Substitutions in a minibinder against a fungal CENP-V/GFA domain protein

The target was a CENP-V/GFA domain-containing protein from Sordariomycetes fungi, possibly just one domain of it. Its binding site spanned several strands, short helices and a loop near the C-terminus, with a mix of hydrophobic and charged side chains.

Target sequence: MASTSGSCVCKKVTYTYTGEPTTTAICHCRECQKLTGSAFTYNFFVPRENFEWTSGSPKSNSFIQESGMKVDYRFCPDCGTVLVKEGEADMLKPFYLVQVGTIDGNNIKKKPDTELWTSRKLEWIEPIEGVEQMVQFK

Starting binder, a helical design of 93 residues: GLELRMRLRERTEEMIVKYSKSPEKRKVMIETLEEVLKKNGWSDEEAERIAKKISKGDGVKFALYLSFFLLELIAEEPEVAEEYLNEVNRRLQ

Folding the sequences together gives this model.
């Protein structure tokens, strides 16, 4: 059974998970942009039962996403790296949304299954070949 | 406005929890989505693409994908989201 590890920038907070994520998504929403200081987040939806914190103690905080959904996030209190998010909608509660940039190594080859909130995508970012947007408005 | 979006999000979660485990009810939810989108200015091709992507999910992925779409629809086109939820309720009542 495959195991994946990840860590914050300072390496004090670490985790592992087993198996494959249930789904994967890039999210362009404004809160994801602000939370990370980046153009978007890449999220692996990992069942909580497959995930384990292995070192350190992450701190938690929350925000309200523009849809009105409360999102909790876990971050390293020493370096500030956001490692996972958790959505409070019932269908999201079974998952940690692992922030893919925190996964150790540089060989992550899996493309996202979908892109979310592409209406907020920075204009110069091109569509990813073979990846469908969840929503396209008329 | 603002109160409408809050209620629509709650209604969306209730609908998904209540019906997503039934293959027959999932079919109704998807057919309704395709029809409502077409009536509200989505091209036939795009409405069908969205419906097909959501319907290919198993029960868990179906719930996630429909939720992803509806949460964004509520933010951008709340009246269309409301029409969808009302029609699902009517058909599954």
């Amino acid at each position: 059974m495959a195991s994946t590890s990840g860590s914050c920038v300072c390496k004090k907070v670490t985790y592992t998970y087993t198996g494959e994520p249930t789904t994967t998504a890039i999210c362009h929403c404004r809160e994801c942009q602000k939370l990370t200081g980046s153009a978007f987040t890449y999220n692996f939806f990992v069942p909580r039962e497959n995930f384990e914190w292995t070192s350190g103690s992450p701190k938690s905080n929350s925000f309200i996403q523009e849809s009105g959904m409360k999102v909790d996030y876990r971050f390293c209190p020493d370096c500030g790296t956001v490692l996972v998010k958790e959505g409070e909608a019932d269908m999201l509660k079974p998952f940690y949304l692992v922030q893919v940039g925190t996964i150790d190594g540089n060989n992550i080859k899996k493309k996202p299954d979908t892109e979310l909130w592409t209406s907020r995508k920075l204009e110069w970012i091109e569509p990813i070949e073979g990846v469908e947007q969840m929503v396209q408005f008329k | 406005g603002l109160e409408l979006r809050m209620r629509l999000r709650e209604r969306t979660e209730e609908m998904i929890v209540k019906y997503s485990k039934s293959p027959e009810k999932r079919k109704v939810m998807i057919e309704t989505l395709e029809e409502v989108l077409k009536k509200n200015g989505w091209s036939d091709e795009e409405a069908e693409r969205i419906a097909k992507k959501i319907s290919k999910g198993d029960g868990v992925k179906f719930a996630l994908y429909l939720s992803f779409f509806l949460l964004e629809l509520i933010a951008e086109e709340p009246e269309v989201a409301e029409e969808y939820l009302n029609e699902v309720n009517r058909r599954l009542q």

Every structure and outcome below was computed, and none was confirmed by experiment. Each step altered the reference, meaning the best design up to that point, and its substitutions were carried forward only if the variant became the new reference. Target residues are labelled as such; all others belong to the binder.

1. The p.Tyr65Arg variant was predicted to be detrimental to binding. Tyr65, in helix 4, had hydrogen-bonded to target Thr23 and rested against target Met134. Arginine kept the methionine contact but lost the hydrogen bond, and nearby Phe68 traded target Met134 for target Leu92. A flexible, charged chain was probably a poor stand-in for a rigid ring tipped with a hydroxyl.

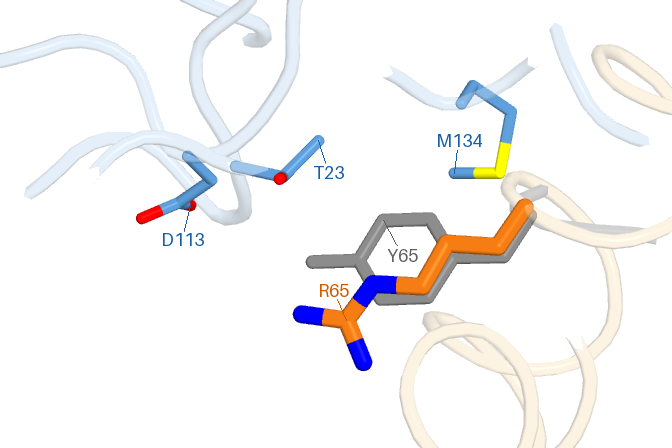
The p.Tyr65Arg substitution beside target Thr23, Asp113 and Met134, with the old side chain in gray, the new one in orange and target residues in blue. In every panel, a dashed line is a polar contact in that particular model; a bond that most other predictions lack is treated as absent in the text.

2. The expected effect of p.Phe68Tyr + p.Glu72Asp on affinity was strongly detrimental. In helix 4, Phe68 had nestled among target Phe45, Leu116 and Met134, while Glu72 had hydrogen-bonded to the backbone of target Trp117. The variant could not be placed reliably on the target. A hydroxyl in a hydrophobic patch, an acid too short to reach its partner, or both may have been responsible.

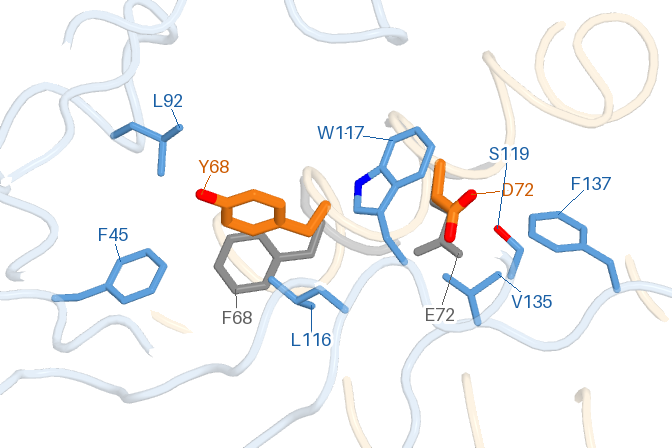
The p.Phe68Tyr + p.Glu72Asp pair with target Phe45, Leu116, Trp117 and Val135.

3. Predicted binding after p.Gly41Gln + p.Leu64Ile remained comparable, so the reference stayed. Gln41, in a loop, found no lasting partner where glycine had only grazed target Lys138. In helix 4, Ile64 kept leucine's contact with target Phe95 and exchanged target Met91 for target Thr23 and Phe45. This patch apparently accepted either aliphatic shape.

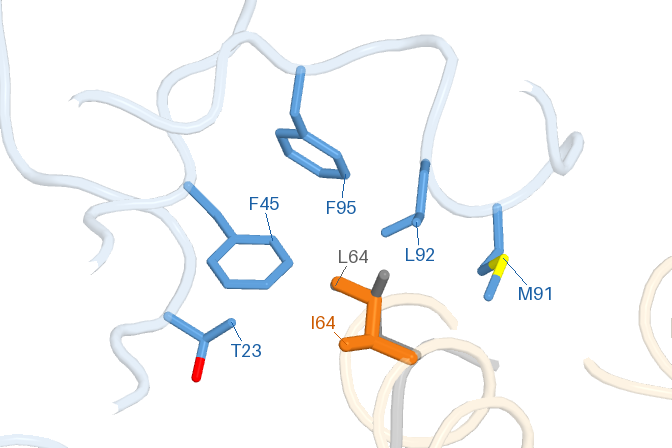
The p.Leu64Ile substitution among target Thr23, Phe45, Met91 and Phe95.

4. In the model, the p.Val17Lys + p.Glu46Asp variant seemed to bind about as strongly as the reference, and it was not kept. Val17 in helix 1 had lain against target Asp90, and Glu46 in helix 3 against target Gln136. Both contacts faded, while Arg9 gained a salt bridge to target Glu88. Either the losses mattered little or the gain offset them.

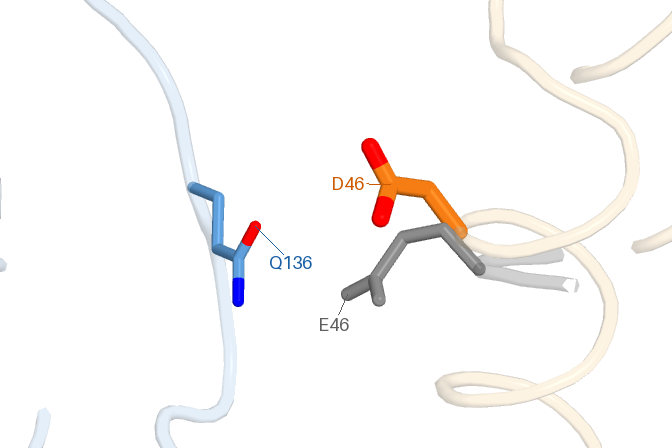
The p.Glu46Asp substitution next to target Gln136.

5. Against the target, the p.Leu73Val + p.Glu76Pro variant was predicted to perform worse than the reference. Both original residues, late in helix 4, had leaned on target Phe137. The shorter valine hardly reached that ring, and proline touched it but gave up the salt bridge to target Arg120. Proline can also distort a helix, though neither substitution was tested alone.

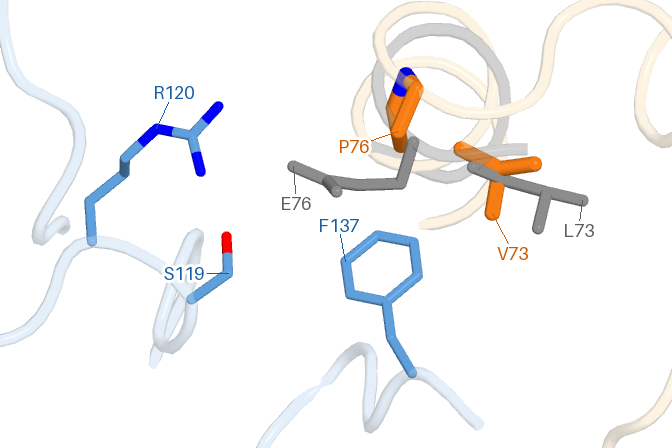
The p.Leu73Val + p.Glu76Pro pair with target Ser119, Arg120 and Phe137.

6. In terms of predicted binding, p.Glu13Gly + p.Gly57Lys made the binder superior, and this variant became the reference. Glu13 in helix 1 had touched target Ala89 while holding its negative charge close to target Asp90; glycine removed that charge. At loop position 57, previously without a stable contact, lysine formed a salt bridge to target Glu132. Both changes plausibly suited these acidic parts of the site, but their contributions could not be separated.

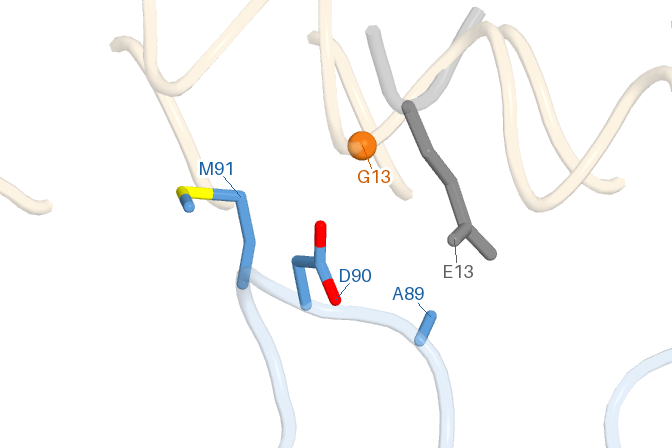
The p.Glu13Gly substitution near target Ala89, Asp90 and Met91.

7. For the p.Gly13Tyr + p.Tyr65His variant, the computed verdict was strongly detrimental. Tyr13 reached target Ala89 and Met91, but Arg5, Met6 and Val17 on the same helix lost contacts. His65 preserved the hydrogen bond to target Thr23, yet no longer packed against that residue or target Met134. Crowding at position 13 or thinner packing at position 65 could have caused the drop.

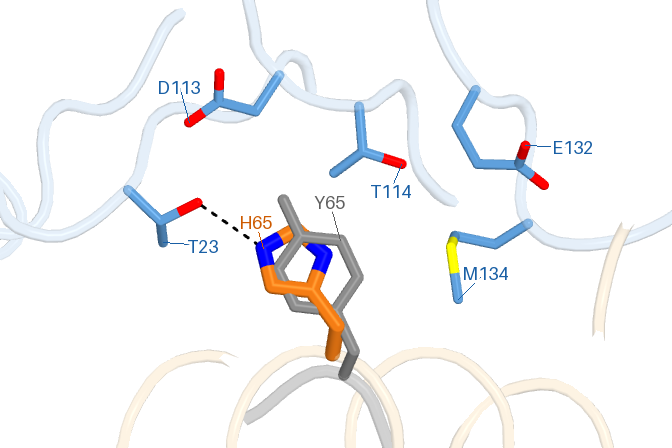
The p.Tyr65His substitution with target Thr23, Thr114 and Met134.

8. The modelled effect of p.Asn40Gln + p.Leu64Tyr on affinity was very unfavorable. In helix 2, Gln40 lost the backbone hydrogen bond that asparagine had made with target Lys138. Tyr64 left leucine's partners, target Leu92 and Phe95, for target Thr23 and Met91, while Ile16 and Val17 lost touch with that methionine. The larger ring may have disturbed this hydrophobic cluster, although the change at position 40 could also have mattered.

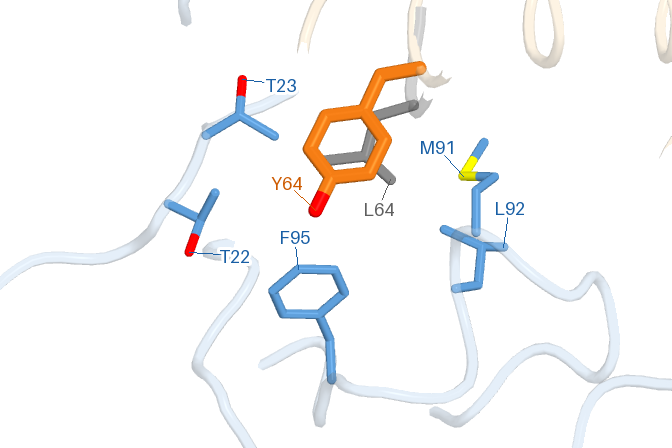
The p.Leu64Tyr substitution among target Thr23, Met91, Leu92 and Phe95.

9. Predicted binding after p.Glu72Phe deteriorated sharply. Phenylalanine still lay against target Trp117 and Val135, but lost glutamate's contact with target Phe137 and its hydrogen bond to the backbone of target Trp117. As the only substitution in this step, it suggested that hydrophobic contact could not replace that polar anchor.

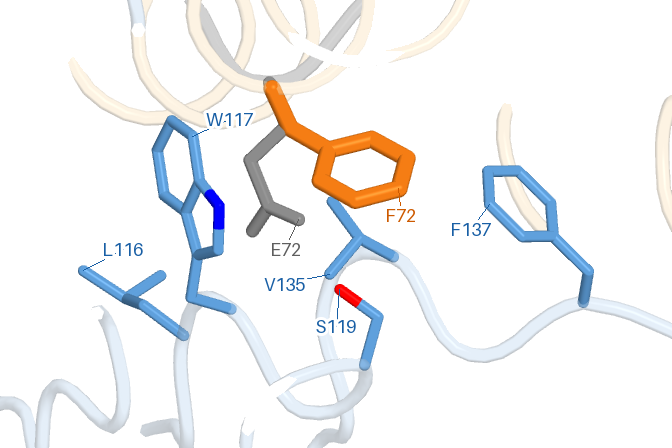
The p.Glu72Phe substitution beside target Trp117, Val135 and Phe137.

10. The p.Arg5Tyr + p.Tyr65Asn variant seemed, by prediction, to bind far less strongly than the reference. In helix 1, Tyr5 lost arginine's hydrogen bond to the backbone of target Glu66 and only brushed target Ser67. The small Asn65 lost the bond to target Thr23 and scarcely reached target Thr114 and Met134. Either loss could have contributed.

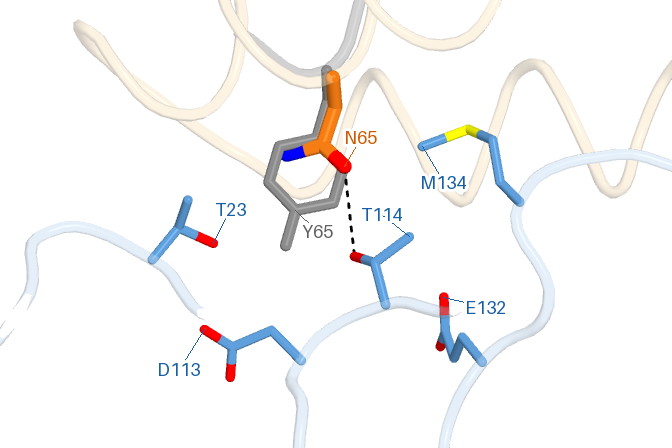
The p.Tyr65Asn substitution with target Thr23, Thr114 and Met134.

11. Against the target, the p.Glu72Tyr variant was computed to perform far worse than the reference. Tyrosine kept the contacts with target Trp117, Val135 and Phe137 and added a hydrogen bond to target Ser119. As with phenylalanine, however, the bond to the backbone of target Trp117 was gone. A new hydrogen bond nearby apparently did not make up for a well-placed carboxylate.

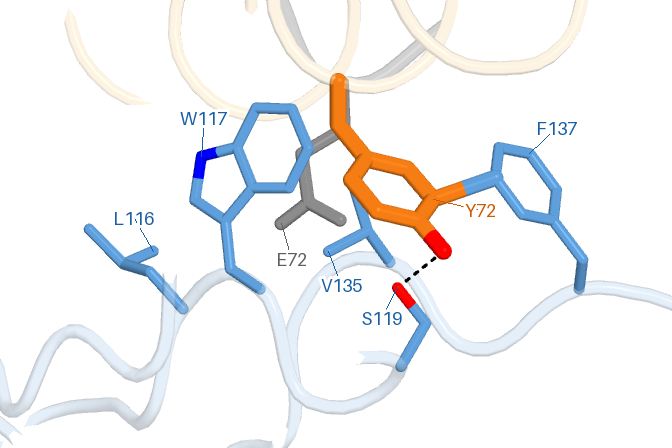
The p.Glu72Tyr substitution beside target Trp117, Ser119, Val135 and Phe137.

12. In terms of expected binding, p.Ile54Ala + p.Glu72Lys made the binder far inferior to the reference. Ile54 in helix 3 had rested on target Met134, and Glu72 had held the backbone of target Trp117. No trustworthy bound arrangement emerged, so the new contacts were unknown. Losing the carboxylate fitted the earlier results at position 72, though trimming Ile54 may have added to the cost.

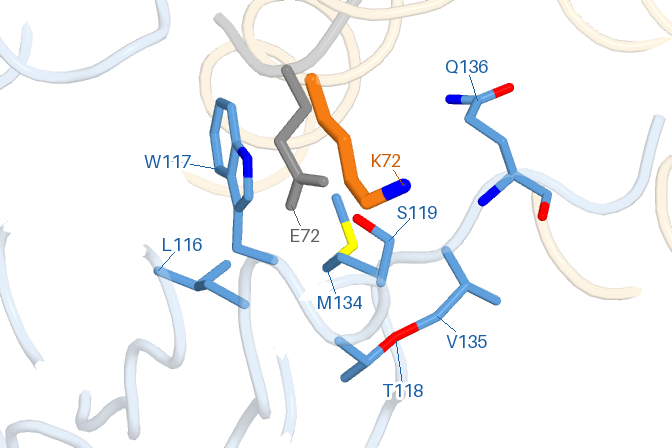
The p.Glu72Lys substitution with target Leu116, Trp117, Ser119 and Val135.

13. The p.Leu73Ile variant was predicted to be inconsequential for binding, and the reference stayed. Isoleucine met target Phe137 as leucine had, although neighboring Glu72 lost its contact with that ring. An aliphatic side chain of the same size seemed sufficient here, whereas the valine of step 5 had fallen short of the ring.

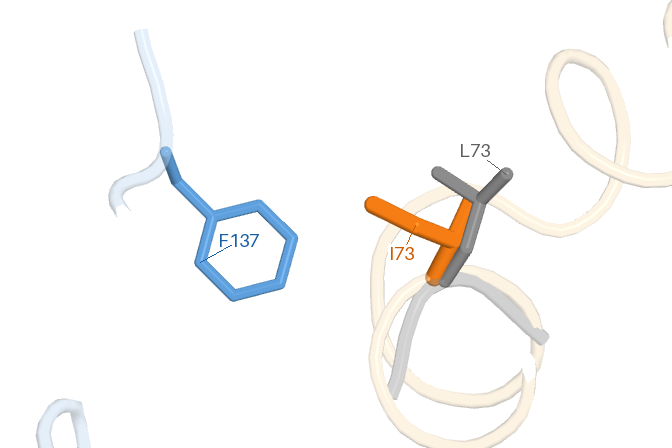
The p.Leu73Ile substitution next to target Phe137.

14. The predicted effect of p.Arg5Met + p.Ala75Leu on affinity was detrimental. Met5 only skimmed target Glu66 and Ser67, giving up arginine's backbone hydrogen bond. In helix 4, Leu75 touched target Glu66 and Trp117 just as alanine had, so its bulk brought no new partners. The lost bond was a plausible cause, but crowding at position 75 could not be excluded.

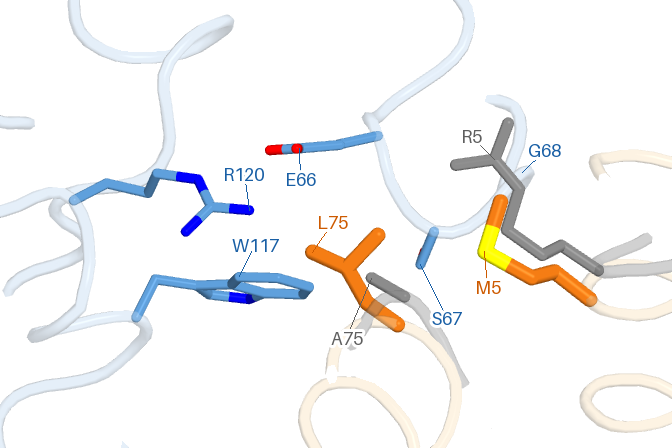
The p.Arg5Met + p.Ala75Leu pair with target Glu66, Ser67 and Trp117.

15. Modelled binding after p.Arg9Val improved greatly, and the variant became the reference. Arg9 in helix 1 had hydrogen-bonded to the backbone of target Gly68 and touched target Met69. Valine gave up the bond but sat against target Ser67, Gly68 and Met69, and Arg5 gained a contact with target Ser67. A compact hydrophobic side chain probably fitted this stretch more snugly than a long, charged one that is costly to immobilize and remove from water.

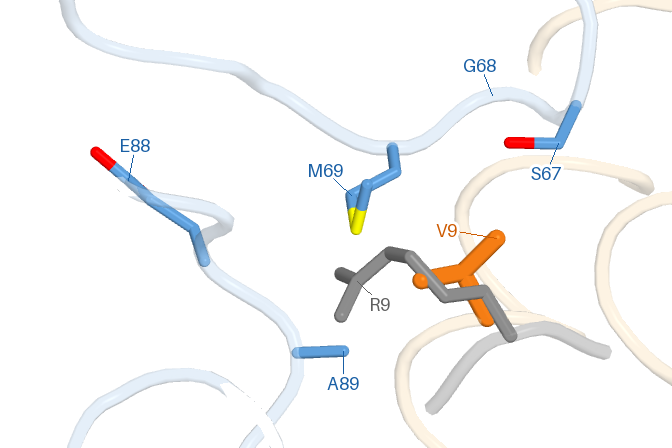
The p.Arg9Val substitution beside target Ser67, Gly68 and Met69.

16. In the model, the p.Glu46Asp + p.Ser67Gly variant seemed to bind more strongly than the reference, and it took over that role. Position 46 lost a faint contact with target Lys138, and Gly67 in helix 4 only grazed target Met91, where serine had packed. These local contacts did not explain the gain. A small repositioning may have helped, since Trp42 now met target Val135, and Lys53 formed a salt bridge to target Glu132 and a hydrogen bond to the backbone of target Met134.

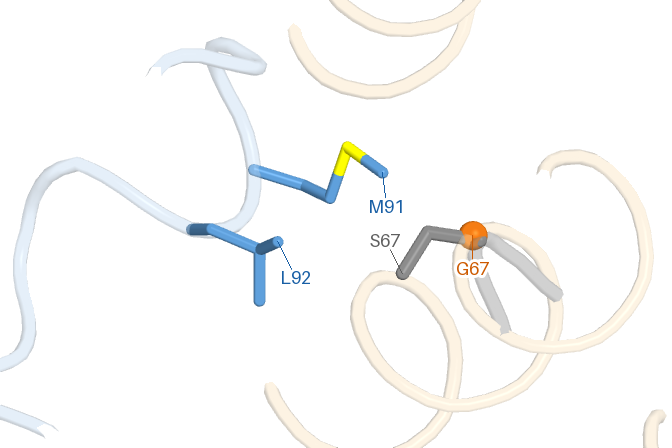
The binder's p.Ser67Gly substitution near target Met91 and Leu92.

17. Against the target, the p.Glu76Gln variant was predicted to perform on par with the reference, and it was not kept. Glu76 had formed a salt bridge with target Arg120 while sitting near the like charge of target Glu66. Neutral glutamine dropped both interactions, hydrogen-bonded to target Ser119 and stayed against target Phe137. The gains and losses presumably cancelled.

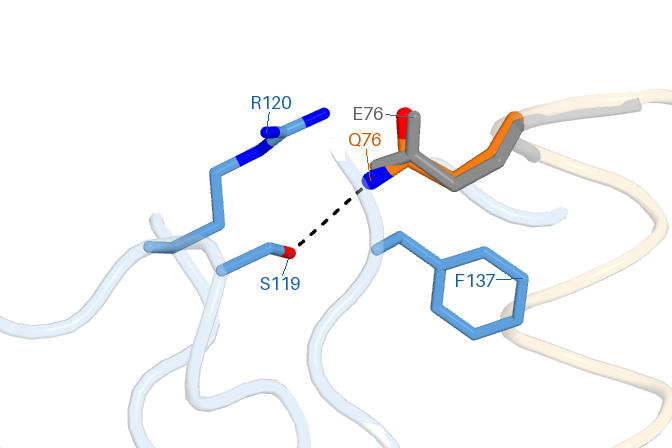
The p.Glu76Gln substitution with target Ser119, Arg120 and Phe137.

The best design overall came from step 16 and carried p.Arg9Val + p.Glu13Gly + p.Glu46Asp + p.Gly57Lys + p.Ser67Gly. Its interface was modelled with confidence, and its predicted binding was far better than that of the starting binder.

Final sequence: GLELRMRLVERTGEMIVKYSKSPEKRKVMIETLEEVLKKNGWSDEDAERIAKKISKKDGVKFALYLGFFLLELIAEEPEVAEEYLNEVNRRLQ

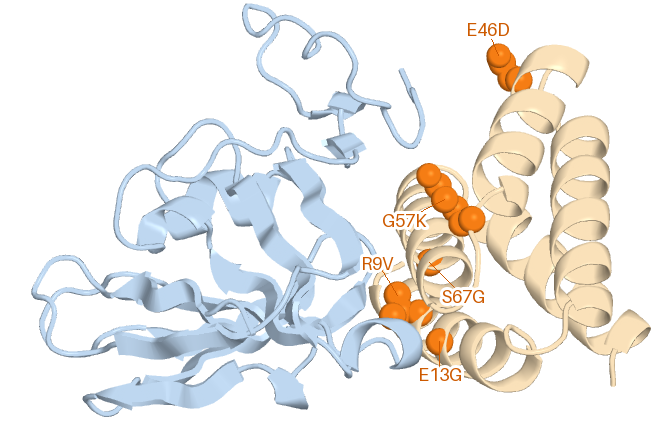
The whole final complex, with the target in pale blue, the binder in pale orange and side chains that differ from the start as orange spheres.

Taken together, the predictions favored a binder whose helix 4 carried the core of the interface. That meant glutamate at position 72 to bond with the backbone of target Trp117, and tyrosine at position 65 to combine ring packing with a hydrogen bond to target Thr23. Around them, Phe68 covered target Phe45, Leu116 and Met134, while leucine or isoleucine at positions 64 and 73 met target Phe95 and Phe137, respectively.

Away from that helix, the clearest preference was for a compact valine at position 9, facing target Ser67 to Met69. Evidence from paired substitutions, and therefore less certain, favored keeping Arg5 near target Glu66, having glycine rather than an acid at position 13 near target Asp90, and placing lysine within reach of target Glu132. The binder's Asp46 and Gly67 were likewise favored only as a pair, and position 76 accepted glutamate or glutamine.

The predictions argued most directly against aromatic residues at position 72 and arginine at position 65, and every other replacement at those positions also appeared in a much poorer variant. Tyrosine at position 13, 64 or 68, valine at 73, leucine at 75 and proline at 76 warranted caution too, although each was seen only alongside another substitution.